Binding a zinc-binding dehydrogenase with a minibinder

How can a small protein cover greasy helix and strand surfaces while satisfying the backbone groups and charges beside them? That is the problem posed by this target, a zinc-binding dehydrogenase from Enterobacteriaceae, possibly just one domain of it.

Target sequence: AAMLADVKPGKKIIILGAGCIGLMTLQACKCLGATEIAVVDVLEKRLIMAEQLGATVVINGAKEDTIARCQQFTEDMGADLVFETAGSS

Starting binder, 92 residues: MKYKDLIKKEKVFSVPFKDKDGEDQVFLLVIKGKKAEAYLINLNDPSKVNKIGANISKKFLKELYGQEPIYIKDEEIIKKIDKGLEILEKRQ

The two are predicted to dock like this:
């Protein structure tokens, strides 16, 4: 499998959005070997699918403080990579 | 633009994968100086191409510049990537 070198443990990826594009981005990141991926959306059904596809953290911005949850996920160090996937499929 | 021109200019990590619906996709992570962009190209229907903005930390950017790029070598896949990239250009 193709892997992004050193995307493995310790790299924190945040995907903003769990629509079609967001879930595709998640799948690609898993194929690159990413192991710490948070996905943010406001629709619980989308987040359930993100978790099934391998997101390690899912954050519902309508129910939770997204900034606080992302800070916890990154241990206050900030993410290594953030994808903004707003848009239609 | 052409995939081969893109990989000459920029560091690119290229990932073919099969999505949850069984469609063949290519994800391109493109490092452009201090920024990153990503592309999702559906190899079964390049009109479904998407460009994704990405923010990357300075530390991770430096690590990626030290790593070997990942290329697609299959010419038939490259032709499909080229179609997707052309479609994106025409949308502007």
């Amino acid at each position: 499998a193709a892997m992004l070198a050193d995307v493995k443990p310790g790299k924190k990826i945040i995907i903003l959005g769990a629509g079609c594009i967001g879930l595709m981005t998640l799948q690609a990141c898993k194929c690159l070997g990413a192991t710490e991926i948070a996905v943010v959306d406001v629709l619980e059904k989308r987040l359930i699918m993100a978790e099934q596809l391998g997101a390690t953290v899912v954050i519902n911005g309508a129910k939770e403080d997204t900034i606080a949850r992302c800070q916890q996920f990154t241990e206050d160090m900030g993410a290594d990579l953030v994808f903004e996937t707003a848009g239609s499929s | 633009m052409k995939y081969k021109d893109l990989i000459k200019k920029e560091k690119v990590f290229s990932v073919p994968f099969k999505d949850k619906d069984g469609e063949d996709q290519v994800f391109l992570l493109v490092i452009k100086g201090k920024k990153a962009e990503a592309y999702l190209i559906n190899l079964n229907d390049p009109s479904k191409v998407n460009k994704i903005g990405a923010n990357i930390s300075k530390k991770f950017l430096k690590e990626l510049y030290g790593q070997e790029p990942i290329y697609i070598k299959d010419e038939e896949i490259i032709k499909k990537i080229d179609k997707g990239l052309e479609i994106l250009e025409k949308r502007q």

All structures and effects on binding here are computed, not measured. Each mutant is made from and compared with the template, the best binder so far, and its changes carry forward only if it becomes the new template.

Does changing glutamate 63 to alanine and isoleucine 70 to threonine improve complementarity with the target?

Prediction: No, binding worsens greatly. In the template, the binder's helical Glu63 forms a salt bridge with target Lys11, and its loop residue Ile70 touches target Met3. The mutant cannot be placed reliably, and either loss might be responsible.

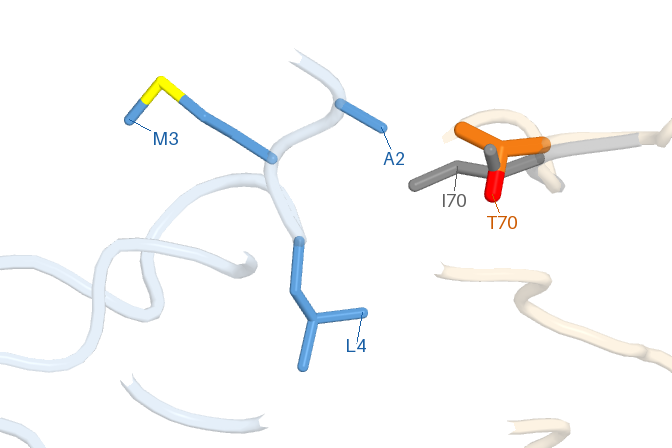
Isoleucine 70 to threonine, overlaid near target Met3, with the old side chain gray, the new orange and target residues blue. Dashes in these pictures mark polar contacts in a single prediction; the text counts only contacts that most of the models share.

Changing phenylalanine 17 to aspartate, leucine 29 to methionine and leucine 64 to tyrosine would impair recognition. True?

Prediction: True, severely, and no dependable pose emerges. Binder Phe17 ordinarily covers target Gln27, Ala28 and Cys31, while binder Leu29 meets target Phe83 and binder Leu64 has no regular partner. Aspartate plausibly suits that largely nonpolar helix poorly, though its effect is not isolated.

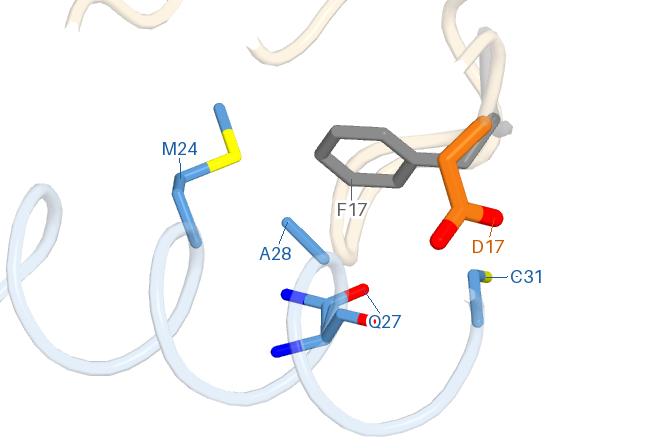
Phenylalanine 17 to aspartate, overlaid near target Gln27, Ala28 and Cys31.

How would you characterise binding after changing serine 14 to threonine and leucine 29 to arginine?

Prediction: Greatly impaired, with an uncertain pose. Binder Ser14 makes no lasting contact, so the likelier cause is arginine's charge, which is costly to bury against target Phe83.

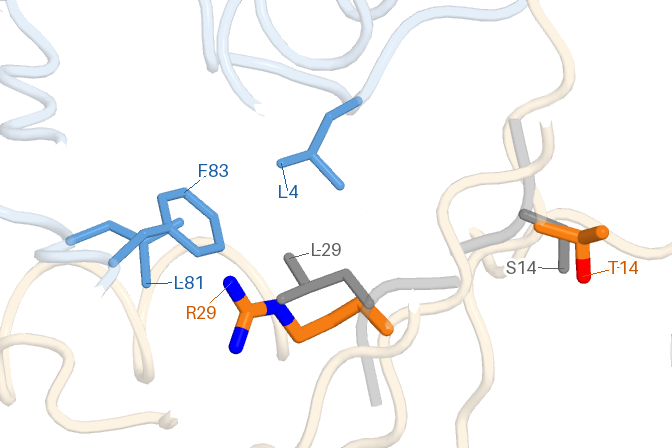
Leucine 29 to arginine and serine 14 to threonine, overlaid with target Leu4, Leu81 and Phe83.

Is changing alanine 38 to arginine and glutamate 63 to tyrosine expected to increase affinity?

Prediction: No, a large decrease is expected. The binder sits differently, its Arg38 hydrogen-bonding to target Gln27 and its Tyr63 reaching target Cys20 and Leu23 instead of Lys11. Arginine may not fit where the small alanine rests against target Phe83.

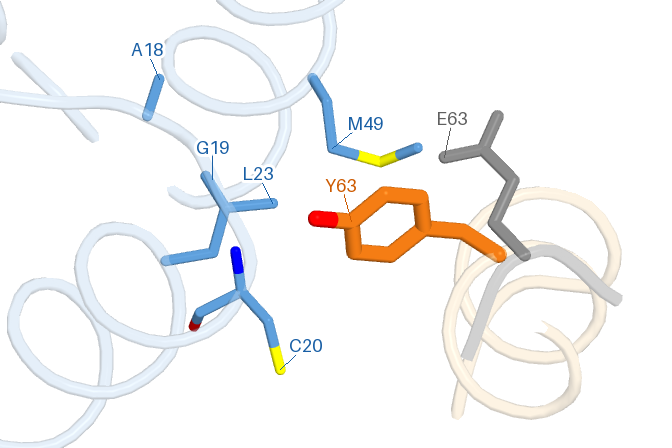
Glutamate 63 to tyrosine, overlaid near target Cys20 and Leu23.

Is binding stronger or weaker after changing phenylalanine 27 to methionine, isoleucine 52 to leucine and asparagine 55 to glutamate?

Prediction: Much weaker, without a trustworthy pose. The template's Phe27 and Ile52 both touch target Phe83, and its Asn55 hydrogen-bonds to target Glu84. Altered hydrophobic shape or repulsion between glutamates could each contribute.

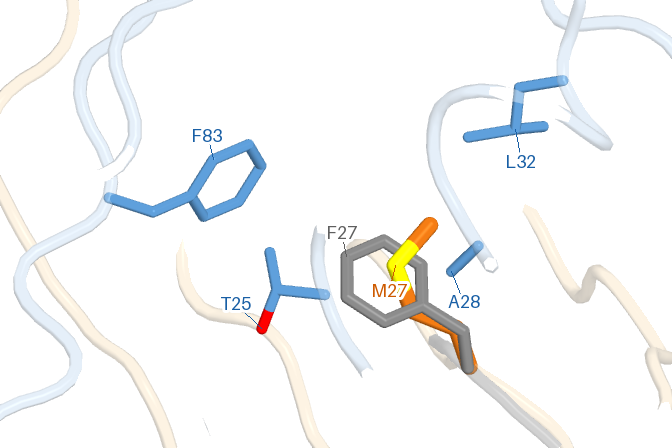
Phenylalanine 27 to methionine, overlaid near target Thr25, Ala28, Leu32 and Phe83.

Does changing asparagine 55 to histidine and phenylalanine 60 to arginine improve complementarity?

Prediction: Yes, binding improves, and this mutant becomes the template. Binder His55 keeps the hydrogen bonds to target Val82 and Glu84 and also leans against Glu84. Binder Arg60 trades packing against target Lys11 and Leu81 for contacts along Lys8 to Gly10 and a salt bridge with Asp80, while binder Glu63 loses its salt bridge. Neither change can be credited alone.

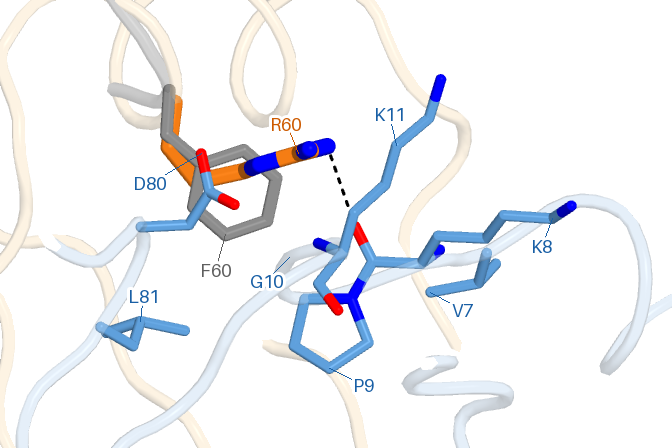
Phenylalanine 60 to arginine, with target Lys8, Lys11, Asp80 and Leu81.

Changing leucine 40 to phenylalanine and lysine 73 to glutamate would impair recognition. True?

Prediction: True, and by a wide margin. Binder Phe40 keeps leucine's contacts with target Ile21 and Met24 and adds Thr25, but binder Ala38 parts from target Phe83. Since binder position 73 has no steady partner either way, crowding by the ring is a reasonable inference.

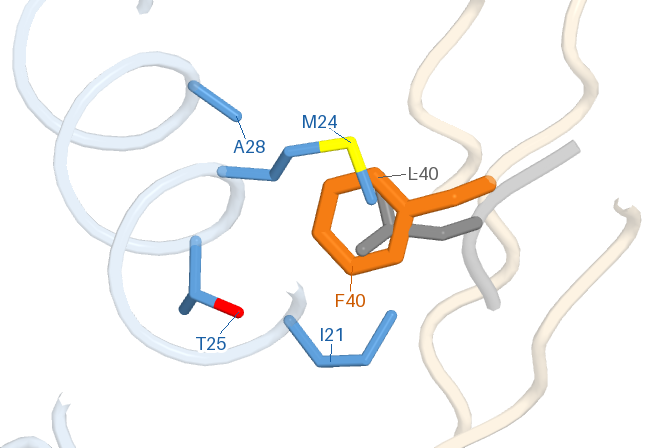
Leucine 40 to phenylalanine, with target Ile21, Met24 and Thr25.

What happens to binding on changing lysine 20 to phenylalanine, asparagine 50 to histidine and glycine 53 to glutamate?

Prediction: It improves, and all three changes enter the template. The binder's loop lysine touches target Leu23 and Leu53, whereas phenylalanine also spreads over Cys20, Met24, Gln27 and Met49. The other two positions keep their contacts. Covering this mostly greasy patch may help, but the ring is not tested alone.

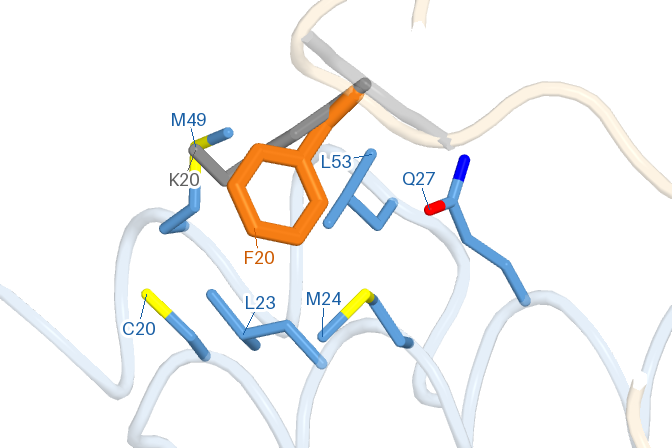
Lysine 20 to phenylalanine, with target Leu23, Met24, Met49 and Leu53.

Should changing phenylalanine 20 to lysine and histidine 55 to serine increase affinity?

Prediction: No, little difference is expected. Both side chains lose contacts, but the binder's backbone hydrogen bonds to target Gln27 and Val82 survive. The extra packing of both rings therefore seems dispensable here.

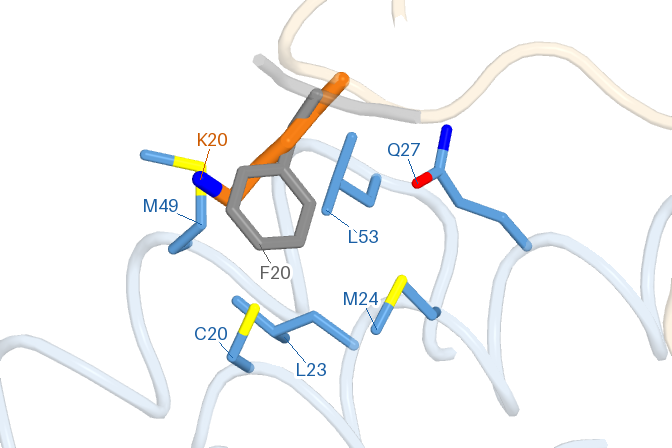
Phenylalanine 20 to lysine, with target Leu23, Gln27 and Leu53.

Which word fits binding after changing phenylalanine 20 to glutamate and glutamine 67 to valine: stronger or weaker?

Prediction: Neither; it is about equal. Binder Glu20 touches only target Leu53, and binder Val67 swaps a hydrogen bond to target Lys8 for packing against Val7. New contacts from binder Val15 and Lys18 may compensate.

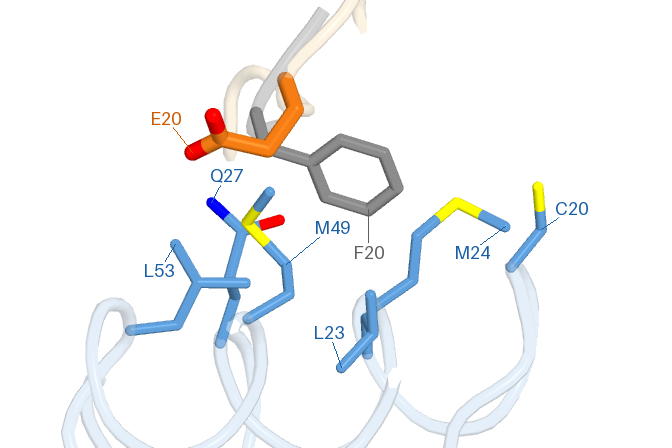
Phenylalanine 20 to glutamate, with target Leu23, Met49 and Leu53.

Does changing glutamate 10 to aspartate and arginine 60 to phenylalanine improve complementarity?

Prediction: Yes, binding improves, giving a new template. Binder Phe60 again lies against target Lys11, Asp80 and Leu81, and binder Glu63 regains its salt bridge. Binder position 10 has no steady contact, so phenylalanine is the likelier contributor. The earlier gain may thus have come despite arginine.

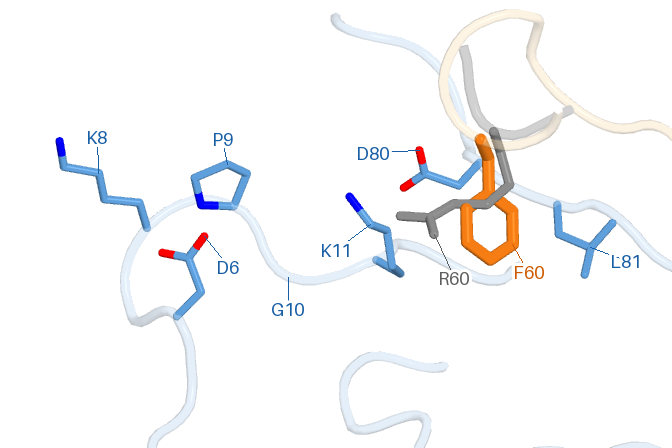
Arginine 60 to phenylalanine, with target Lys11, Asp80 and Leu81.

Changing histidine 50 to asparagine and serine 57 to lysine would impair recognition. True?

Prediction: Not true; recognition stays about level. Binder Asn50 still touches target Ile21. Binder Lys57 keeps the backbone pairing with target Asp80 and adds a hydrogen bond to the backbone of target Met77, without evident benefit.

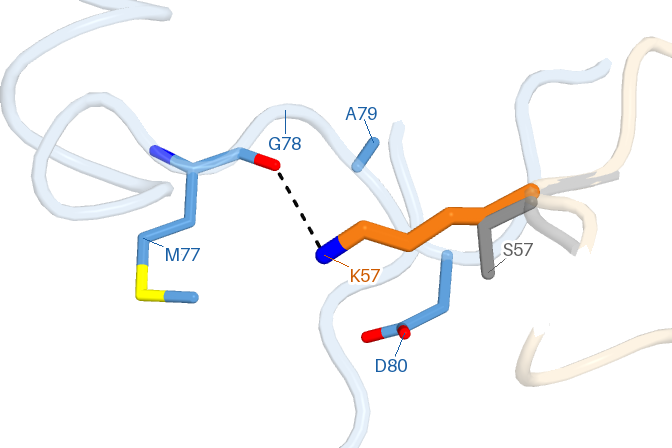
Serine 57 to lysine, with target Met77 and Asp80.

How would you characterise binding after changing isoleucine 52 to lysine and histidine 55 to tyrosine?

Prediction: Severely impaired. Binder Lys52 leaves target Ile21 and Phe83 for Thr85, binder Tyr55 loses target Glu84, and binder Phe20, Phe27 and Leu29 each shed contact. A charge may disrupt the hydrophobic cluster, although tyrosine could share the blame.

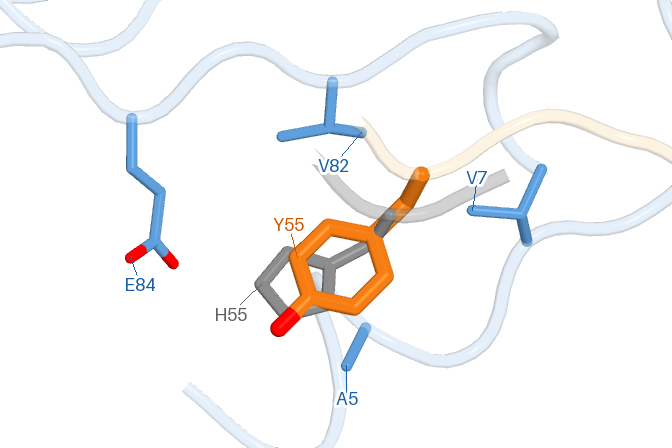
Histidine 55 to tyrosine, with target Val82 and Glu84.

Is changing histidine 50 to phenylalanine and glutamate 53 to aspartate expected to increase affinity?

Prediction: No, it should stay about the same. Binder Phe50 still meets target Ile21, and binder Asp53 preserves both the backbone hydrogen bond to target Glu84 and the like charge beside it.

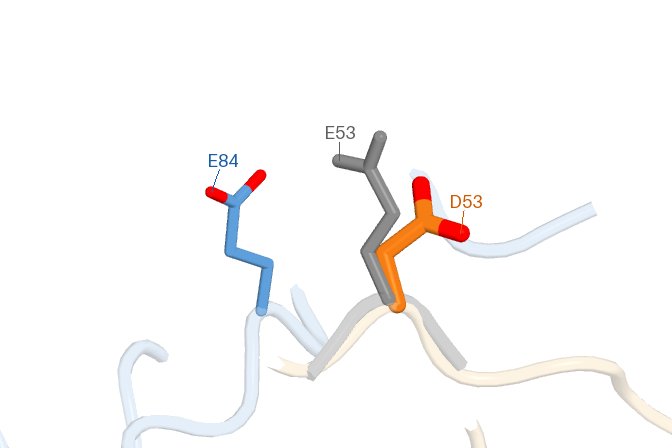
Glutamate 53 to aspartate, with target Glu84.

Is binding stronger or weaker after changing leucine 29 to aspartate and glutamate 53 to tyrosine?

Prediction: Far weaker. The binder shifts, and its Asp29 gives up leucine's hold on target Leu81 and Phe83, while its Tyr53 retains the backbone bond. As with arginine, charge at binder position 29 appears ill suited to these nonpolar partners.

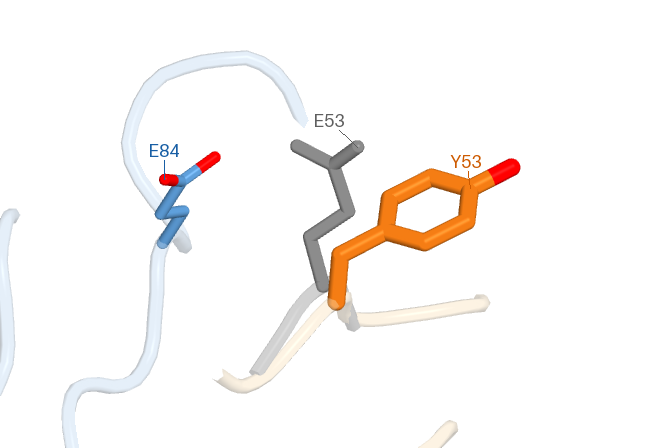
Glutamate 53 to tyrosine, with target Glu84.

Does changing isoleucine 52 to tyrosine and serine 57 to methionine improve complementarity?

Prediction: No, binding worsens sharply. In a displaced pose, binder Tyr52 meets target Leu32 instead of Ile21 and Phe83, and binder Met57 loses the pairing with target Asp80. Tyrosine may be too bulky, though methionine's part is unresolved.

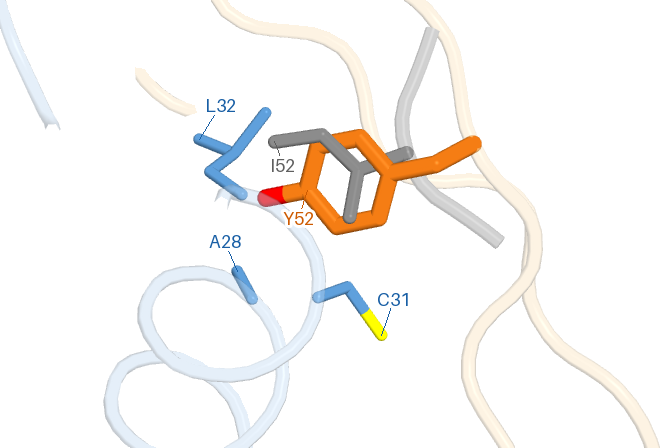
Isoleucine 52 to tyrosine, overlaid near target Ala28, Cys31 and Leu32.

Changing leucine 29 to phenylalanine and glutamate 53 to lysine would impair recognition. True?

Prediction: Not true; recognition holds roughly steady. Binder Phe29 still covers target Leu81 and Phe83, although binder Ala38 loses its contact. Binder Lys53 keeps the backbone bond and removes the like charge near target Glu84, with no net gain for the pair.

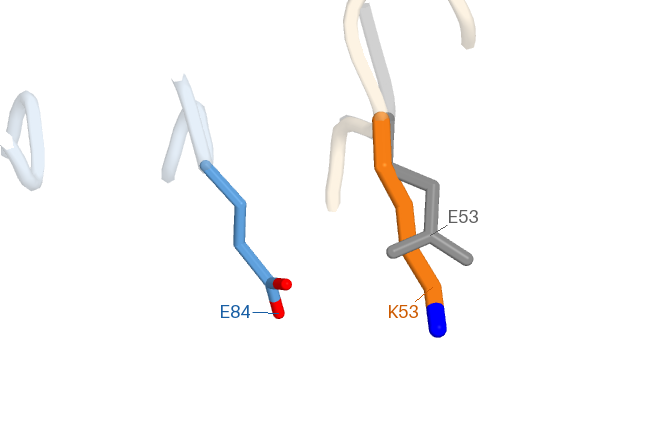
Glutamate 53 to lysine, with target Glu84.

The best design carries glutamate 10 to aspartate, lysine 20 to phenylalanine, asparagine 50 to histidine, glycine 53 to glutamate and asparagine 55 to histidine. It is predicted to bind far better than the start, through a confidently modelled interface.

Final sequence: MKYKDLIKKDKVFSVPFKDFDGEDQVFLLVIKGKKAEAYLINLNDPSKVHKIEAHISKKFLKELYGQEPIYIKDEEIIKKIDKGLEILEKRQ

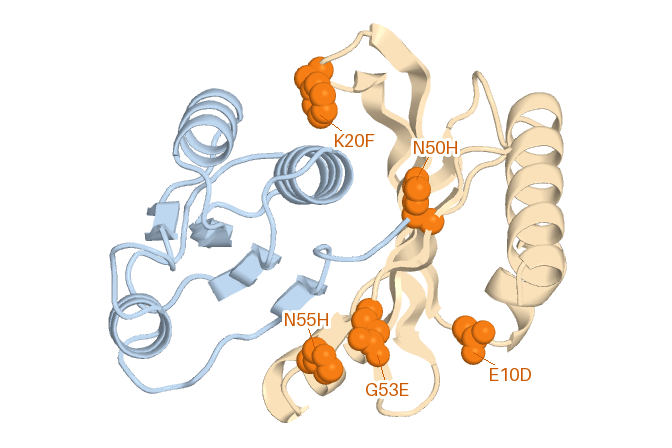
The final complex, with the target pale blue, the binder pale orange and side chains differing from the start as orange spheres.

The predictions favor a hydrophobic binder sheet over target Ile21, Met24, Ala28, Leu81 and Phe83. On the binder, that means aromatic Phe17 and Phe27, leucine or phenylalanine at 29, small Ala38, and aliphatic Leu40 and Ile52. Binder positions 53, 55 and 57 pair through their backbones with target Glu84, Val82 and Asp80 and, like binder positions 20 and 50, accept varied side chains. Near target Lys11, the favored binder pair is aromatic Phe60 and acidic Glu63.

Because every mutant combines changes, what to avoid remains an inference: charge at binder positions 17, 29, 38 or 52, and extra bulk at 38, 40 or 52.